Mutating a nanobody against a bacterial pyridoxal kinase

The surface this nanobody covered on pyridoxal kinase from Gammaproteobacteria had two parts: strands and loops near the N-terminus, and an adjoining helical face of hydrophobic side chains edged by arginines. All structures and outcomes here were computed by prediction, and none was measured in an assay.

Target sequence: MKNILAIQSHVVFGHAGNSAAEFPMRRLGANVWPLNTVQFSNHTQYGKWTGCVMPPSHLTEIVQGIADIWPVSALRRRT

Starting nanobody: QVQLVESGGGLVQAGGSLTLSCVASGRTDSITISGWFRQAPGKEREFVAAILHIGDPTNYADSVKGRFTISRDDAKNTVYLQMNSLKPEETAVYYCAADAYFDDGGHPHDELYWGQGTQVTVSS

Modelled complex:
């Protein structure tokens, strides 16, 4: 199984970035970790939108956060 | 689906160095996170170090930061633990662990795998 960190935009209404790519990649058998650079109402070509742009440090912080929590998860699941 | 085999344990004097290896086999491309844990007699298994297989970010237990280094060689399906400045209290069985993601028949799940362990003994 291919593991993919998908660093793209996200829109709630419509299909752009991770909103467009995530399901097709999973359908082809990829393990997709979506890391959204924005959370917008819609793609910007409409000329108007609402939402948030993630801070520049967001990518590094999320990836490090996964590494930080994994020991807790692994010890809880140990049998 | 995944098998892990540790090696490189042994006897070392305090202040010495040792490199542990963990070779993965089977569906190794499904592994997302690997790490090392250790268990001293009569104690609970404790975390030592982890590495994500995406981007290679690492995490270390406070007690080993600056002395231990986890790394990967993807071509050999091997995860390493370089242990420097070893202390007698680090005598333990060291276990490799790997978390793998599977999607069997549309049912995605994670599976956690453990190796059999390798003994590290640090003498004064």
């Amino acid at each position: 199984m291919k593991n993919i960190l998908a660093i793209q935009s996200h829109v709630v209404f419509g299909h752009a970035g991770n909103s467009a790519a995530e399901f097709p990649m999973r359908r082809l058998g990829a393990n997709v970790w979506p890391l959204n650079t924005v959370q917008f109402s819609n793609h910007t070509q409409y000329g108007k939108w609402t939402g948030c742009v993630m801070p520049p440090s967001h990518l590094t912080e999320i990836v490090q956060g996964i590494a930080d929590i994994w020991p807790v998860s692994a010890l809880r699941r140990r049998t | 689906q995944v098998q892990l085999v540790e090696s490189g344990g042994g006897l070392v004097q305090a202040g010495g160095s040792l490199t542990l290896s963990c070779v993965a086999s089977g569906r190794t491309d499904s592994i997302t996170i690997s790490g090392w844990f250790r268990q001293a007699p009569g104690k609970e298994r404790e975390f030592v170090a982890a590495i994500l297989h995406i981007g290679d970010p690492t995490n270390y237990a406070d007690s080993v930061k600056g002395r231990f280094t986890i790394s990967r060689d993807d071509a050999k399906n091997t995860v390493y633990l370089q242990m420097n400045s070893l202390k007698p209290e680090e005598t333990a069985v060291y276990y490799c662990a790997a978390d793998a993601y599977f999607d069997d028949g549309g049912h995605p799940h994670d599976e956690l795998y453990w190796g059999q362990g390798t003994q590290v003994t640090v003498s004064s």

Numbering is sequential along each chain and follows no antibody scheme. Initially, CDR1 lay against the target's N-terminus and strands, while CDR2 reached from the strands to the helical face. CDR3 and the framework surrounded target Trp70 and its neighbours, with the tip of CDR3 extending to target Met1 and Asn31. Each trial mutated the incumbent, the best design up to that point.

The first trial combined T32I and H109Y. Thr32 in CDR1 rested against target Trp33, while His109 in CDR3 had no lasting contact. The modelled interface deteriorated, so the starting design stayed. Ile32 touched target Asn3 instead, Tyr109 found no steady partner, and binder Ile31 lost its backbone hydrogen bond to Asn3. The larger residue may have displaced CDR1, though the two mutations could not be separated.

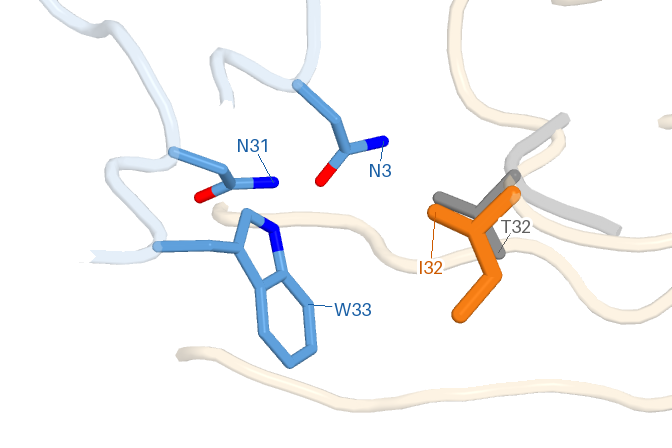
T32I beside target Asn3, Asn31 and Trp33, with the old side chain gray, the new one orange and the target's residues blue. The close-ups each come from a single predicted structure, whose polar contacts are dashed; the text follows the consensus of the predictions, so the two can differ.

T32S shortened the same threonine, against target Trp33, by a methyl group. This was predicted to strengthen binding, and the variant became the incumbent. Ser32 kept the contact, binder Ile33 and Leu52 now also reached Trp33, and binder Ile54 met target Ile4. The smaller side chain probably let CDR1 and CDR2 settle closer to the strands.

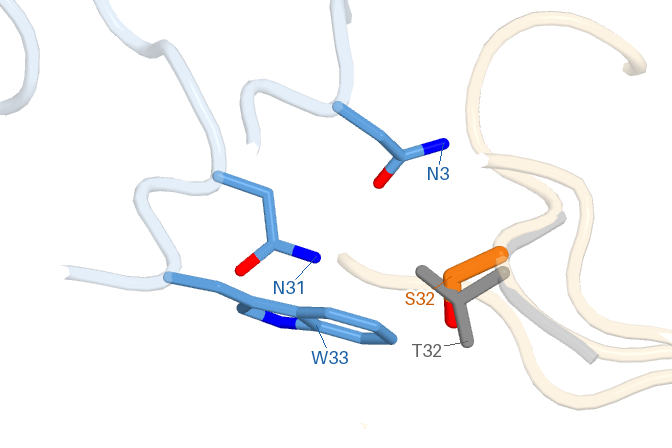
T32S with target Asn3, Asn31 and Trp33.

D29E lengthened a CDR1 aspartate that lay against target Met1 and hydrogen-bonded to its backbone. The mutation was predicted to diminish binding and was dropped. Glu29 still touched Met1 but lacked the hydrogen bond, suggesting that the extra methylene carried the carboxylate out of position.

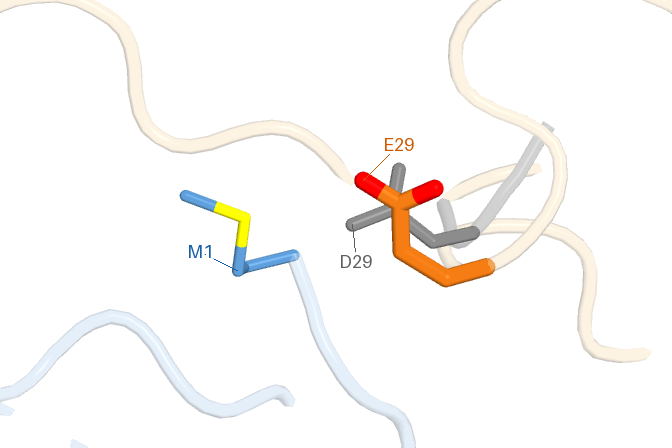
D29E next to target Met1.

Next came L52M with D99E. Leu52 in CDR2 contacted target Trp33, Ile66 and Ala67. Asp99 in CDR3 lay against target Trp70, hydrogen-bonded to it and formed a salt bridge with target Arg77. The pair was predicted to weaken binding and was not kept. All those interactions survived, and Met52 added target Val63, so the contacts did not explain the result.

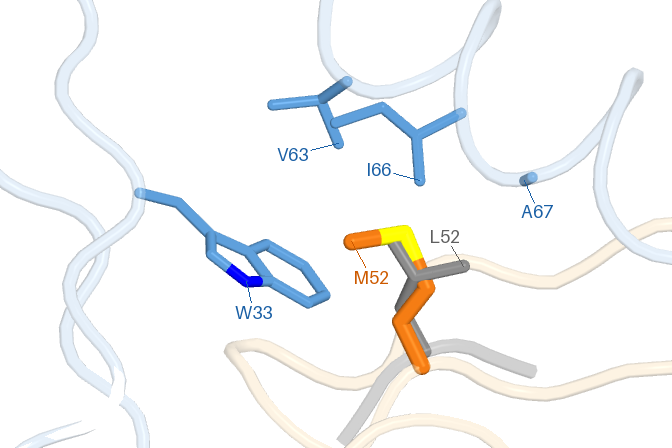
L52M among target Trp33, Val63, Ile66 and Ala67.

R27L and G35A altered two CDR1 residues that only grazed the target, Arg27 at Met1 and Gly35 at Trp70. The modelled interface deteriorated sharply, leaving the incumbent in place. No reliable pose emerged. A new methyl might have crowded the target tryptophan, but losing the arginine could also have mattered.

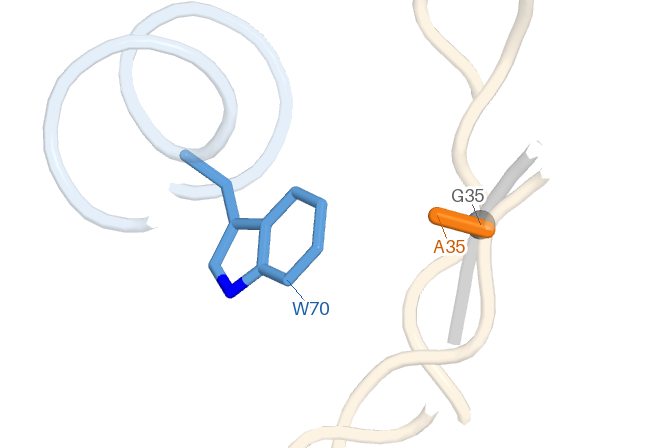
G35A near target Trp70.

D110E extended a CDR3 aspartate in marginal contact with target Arg77. Binding was predicted to weaken, and the mutation was discarded. The glutamate remained just as peripheral, gaining no salt bridge, and binder Ile54 lost target Ile4. Nothing local accounted for the decline.

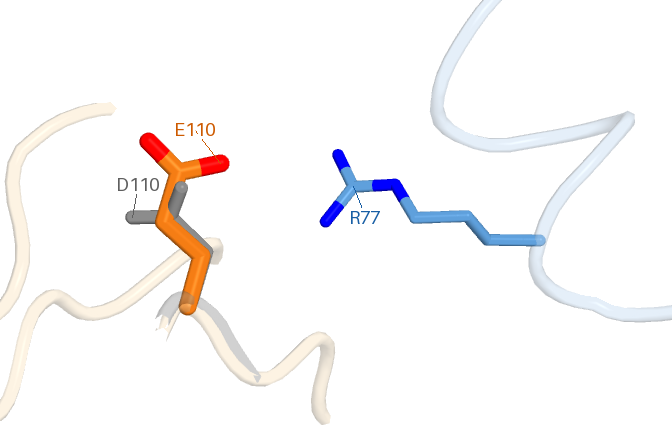
D110E and target Arg77.

Another trial paired I33T with Y101W. Ile33 in CDR1 spanned target Trp33 and Trp70, and Tyr101 in CDR3 rested on target Met1 and Asn31. The modelled interface deteriorated, and neither was carried forward. Trp101 added target Ala30 and the CDR2 contacts rearranged, but Thr33 reached only Trp70. Losing the hydrophobic link between the tryptophans was a plausible cost, although it was not tested alone.

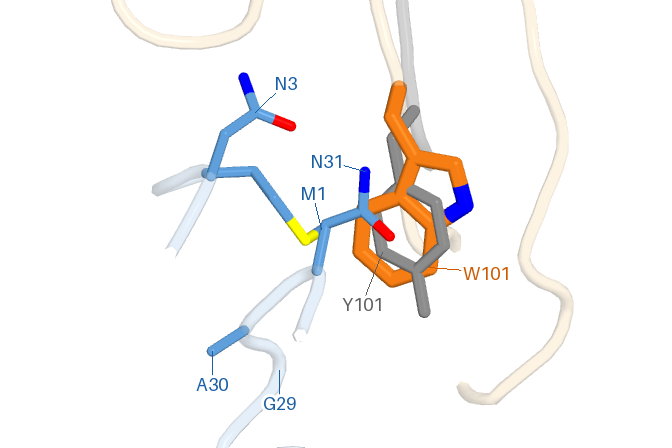
Y101W with target Met1, Asn3, Gly29, Ala30 and Asn31.

Y101Q exchanged that tyrosine, on target Met1 and Asn31, for a flexible amide. It was predicted to diminish binding and was set aside. Gln101 hydrogen-bonded to target Asn31 and Trp33 but left Met1, while binder Ile33, Leu52 and Ile54 each lost some packing. The new hydrogen bonds apparently did not repay the loss of the ring and the looser fit.

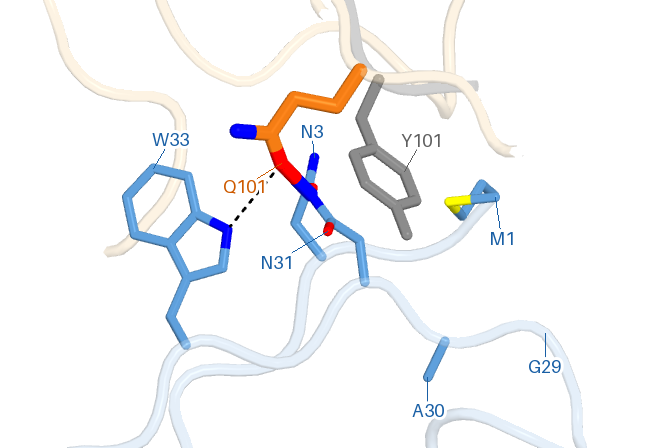
Y101Q with target Met1, Asn3, Gly29, Ala30, Asn31 and Trp33.

Y101V was then tried with L112W, changing the same tyrosine and a CDR3 leucine that sat against target Ala74 and Arg77. The pair was predicted to weaken binding greatly and was rejected. The complex could not be modelled with confidence. Valine may have been too short to replace the ring, or tryptophan too bulky beside the helix.

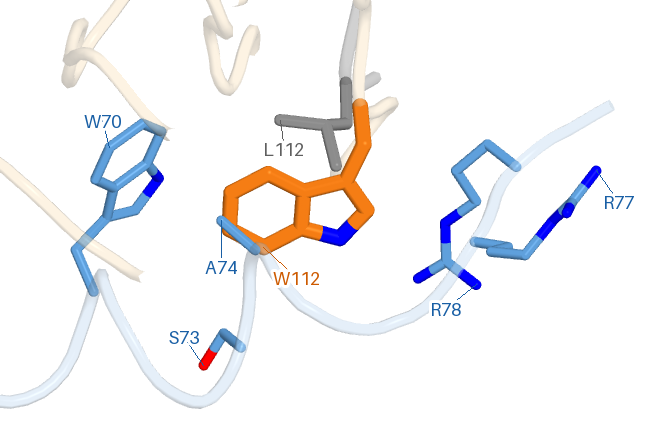
L112W by target Trp70, Ser73, Ala74, Arg77 and Arg78.

S32T restored threonine against target Trp33, accompanied by H109Y at the histidine that had no regular partner. The modelled interface deteriorated, so serine stayed. Thr32 touched Trp33 and Tyr109 remained unengaged, but the very contacts gained with T32S disappeared. That supported the idea that the methyl hindered close packing, while leaving the effect of H109Y unresolved.

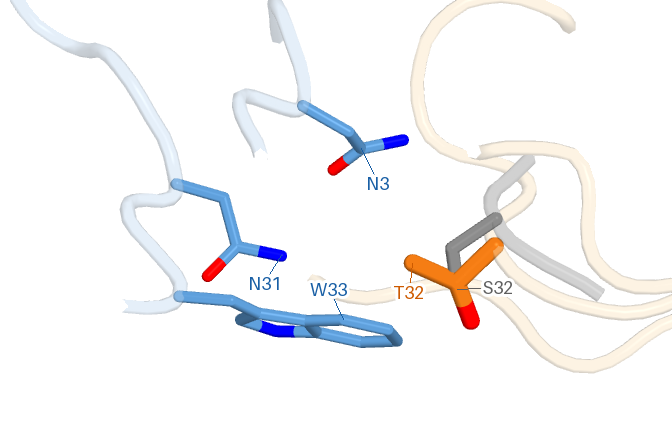
S32T beside target Asn3, Asn31 and Trp33.

D29R and I54M followed. Binder Asp29 hydrogen-bonded to the backbone of target Met1, and Ile54 in CDR2 covered target Asn3, Ile4, Leu5 and Trp33. Together they were predicted to diminish binding, and the incumbent stood. Met54 preserved its contacts, whereas Arg29 merely brushed the N-terminal residues. The missing hydrogen bond, as with D29E, was a likely contributor, perhaps along with positive charge near target Lys2.

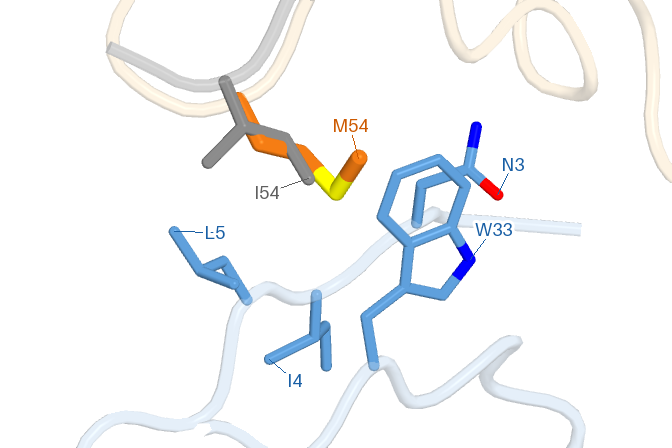
I54M over target Asn3, Ile4, Leu5 and Trp33.

L52Q put a polar group where binder Leu52 met target Trp33, Ile66 and Ala67. Predicted binding weakened, and leucine was retained. Gln52 hydrogen-bonded to the backbone of target Val63 but kept only Ile66 of its former partners, and binder Thr58 lost its backbone hydrogen bond to target Gln64. An amide seemed a poor substitute in this nonpolar patch.

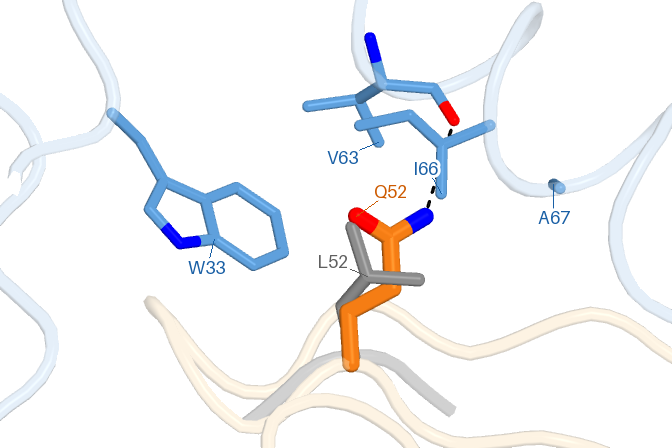
L52Q among target Trp33, Val63, Ile66 and Ala67.

L52Y enlarged the same leucine, while A97S added a hydroxyl to a CDR3 alanine lying against target Trp70. The modelled interface deteriorated severely, and both were dropped. With no dependable pose the cause was uncertain: tyrosine could have overfilled the space, or serine could have buried an unpaired hydroxyl.

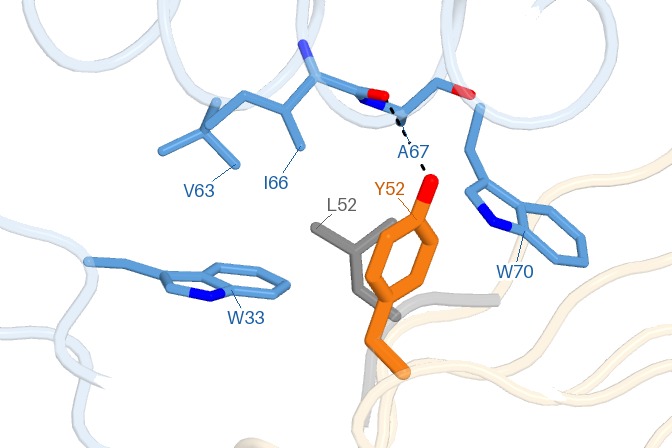
L52Y with target Trp33, Val63, Ile66, Ala67 and Trp70.

D99N and D103Y removed two CDR3 carboxylates. Asp99 engaged target Trp70 and Arg77, while Asp103 only skimmed target Met1 and Arg26. The combination was predicted to weaken binding and was not adopted. Asn99 hydrogen-bonded to both its partners but could not form the salt bridge, which binder Asp110 took up, and Tyr103 lay against Arg26. The replacement bridge may have been less effective, but packing also loosened in CDR1 and CDR2, and neither mutation was isolated.

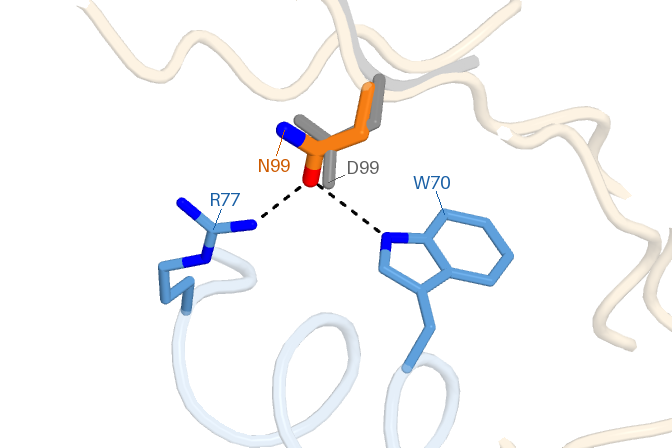
D99N facing target Trp70 and Arg77.

S30G was combined with P57T. Ser30 in CDR1 lightly touched target Met1 and Asn3, and Pro57 in CDR2 rested on target Val63. The pair was predicted to boost binding, and both joined Ser32 in the new incumbent. Thr57 contacted Val63 and Gln64, while Gly30 stayed peripheral. Binder Tyr101 gained target Lys2, although binder Leu52 lost target Trp33. Either mutation could have given its loop more freedom to fit, so the credit could not be divided.

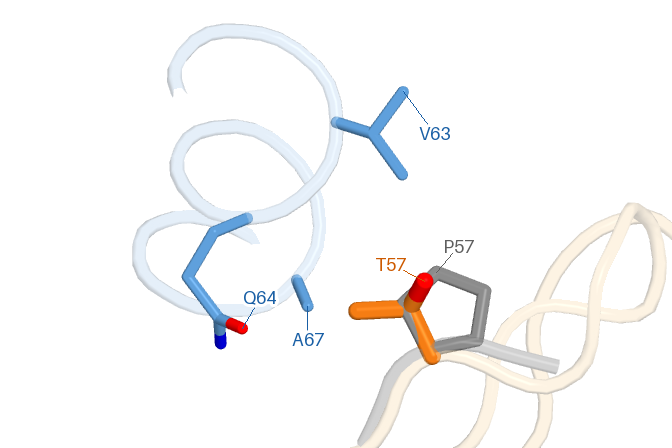
P57T alongside target Val63, Gln64 and Ala67.

S32D and D103F changed the CDR1 serine against target Trp33 and the CDR3 aspartate now grazing target Arg26 and Gly29. Binding was predicted to diminish greatly, and the incumbent was unchanged. Asp32 kept Trp33 and hydrogen-bonded to target Asn31, Phe103 met Gly29, and binder Tyr101 lost target Lys2. These shifts hardly explained so large a decline, though partly burying a charge at position 32 could have been costly.

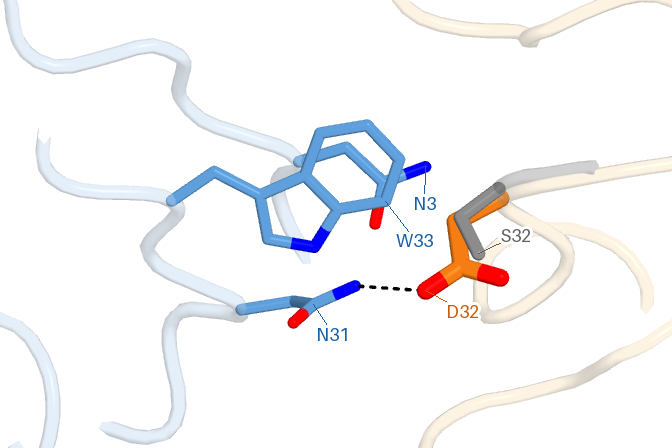
S32D with target Asn3, Asn31 and Trp33.

The best design overall carried S30G, T32S and P57T. Its modelled interface was much improved over the start, although the prediction was only moderately confident.

Final nanobody: QVQLVESGGGLVQAGGSLTLSCVASGRTDGISISGWFRQAPGKEREFVAAILHIGDTTNYADSVKGRFTISRDDAKNTVYLQMNSLKPEETAVYYCAADAYFDDGGHPHDELYWGQGTQVTVSS

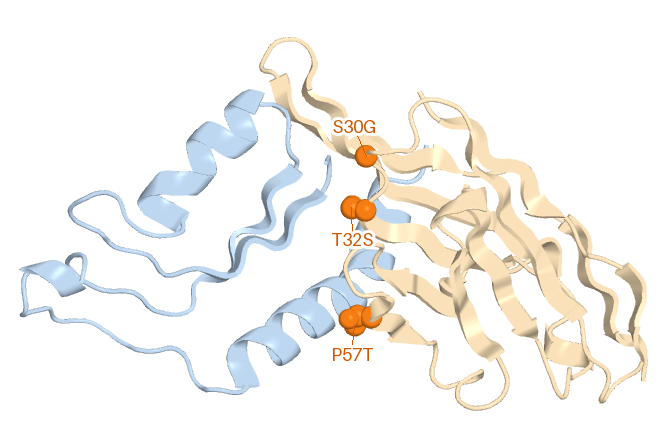
The whole final complex, with the target pale blue, the binder pale orange and side chains that differ from the start as orange spheres.

For this target, the predictions favored close hydrophobic packing around its Trp33 and Trp70. Binder Ile33 spanned both, Ile54 covered the strands, and Leu52 met target Ile66 and Ala67. Binder Phe37, Phe47, Ala50, Ala97 and Leu112, never mutated singly, covered the helical patch from Trp70 to Leu75. The main polar anchors were binder Asp99, paired with target Trp70 and Arg77, and backbone-mediated hydrogen bonds from binder Ile31, Thr58 and Asn59.

Single mutations in the binder favored a small serine at 32, nonpolar leucine at 52 and tyrosine at 101. They also favored aspartate over glutamate at 29 and 110, though the hydrogen bond from Asp29 was absent in the final model. Gly30 and Thr57 were supported only together. The predictions argued against trading packing for new hydrogen bonds and, less certainly because the evidence came from pairs, against added bulk or charge at 32, removal of the charge at 99, and larger side chains at 35, 52, 97 and 112.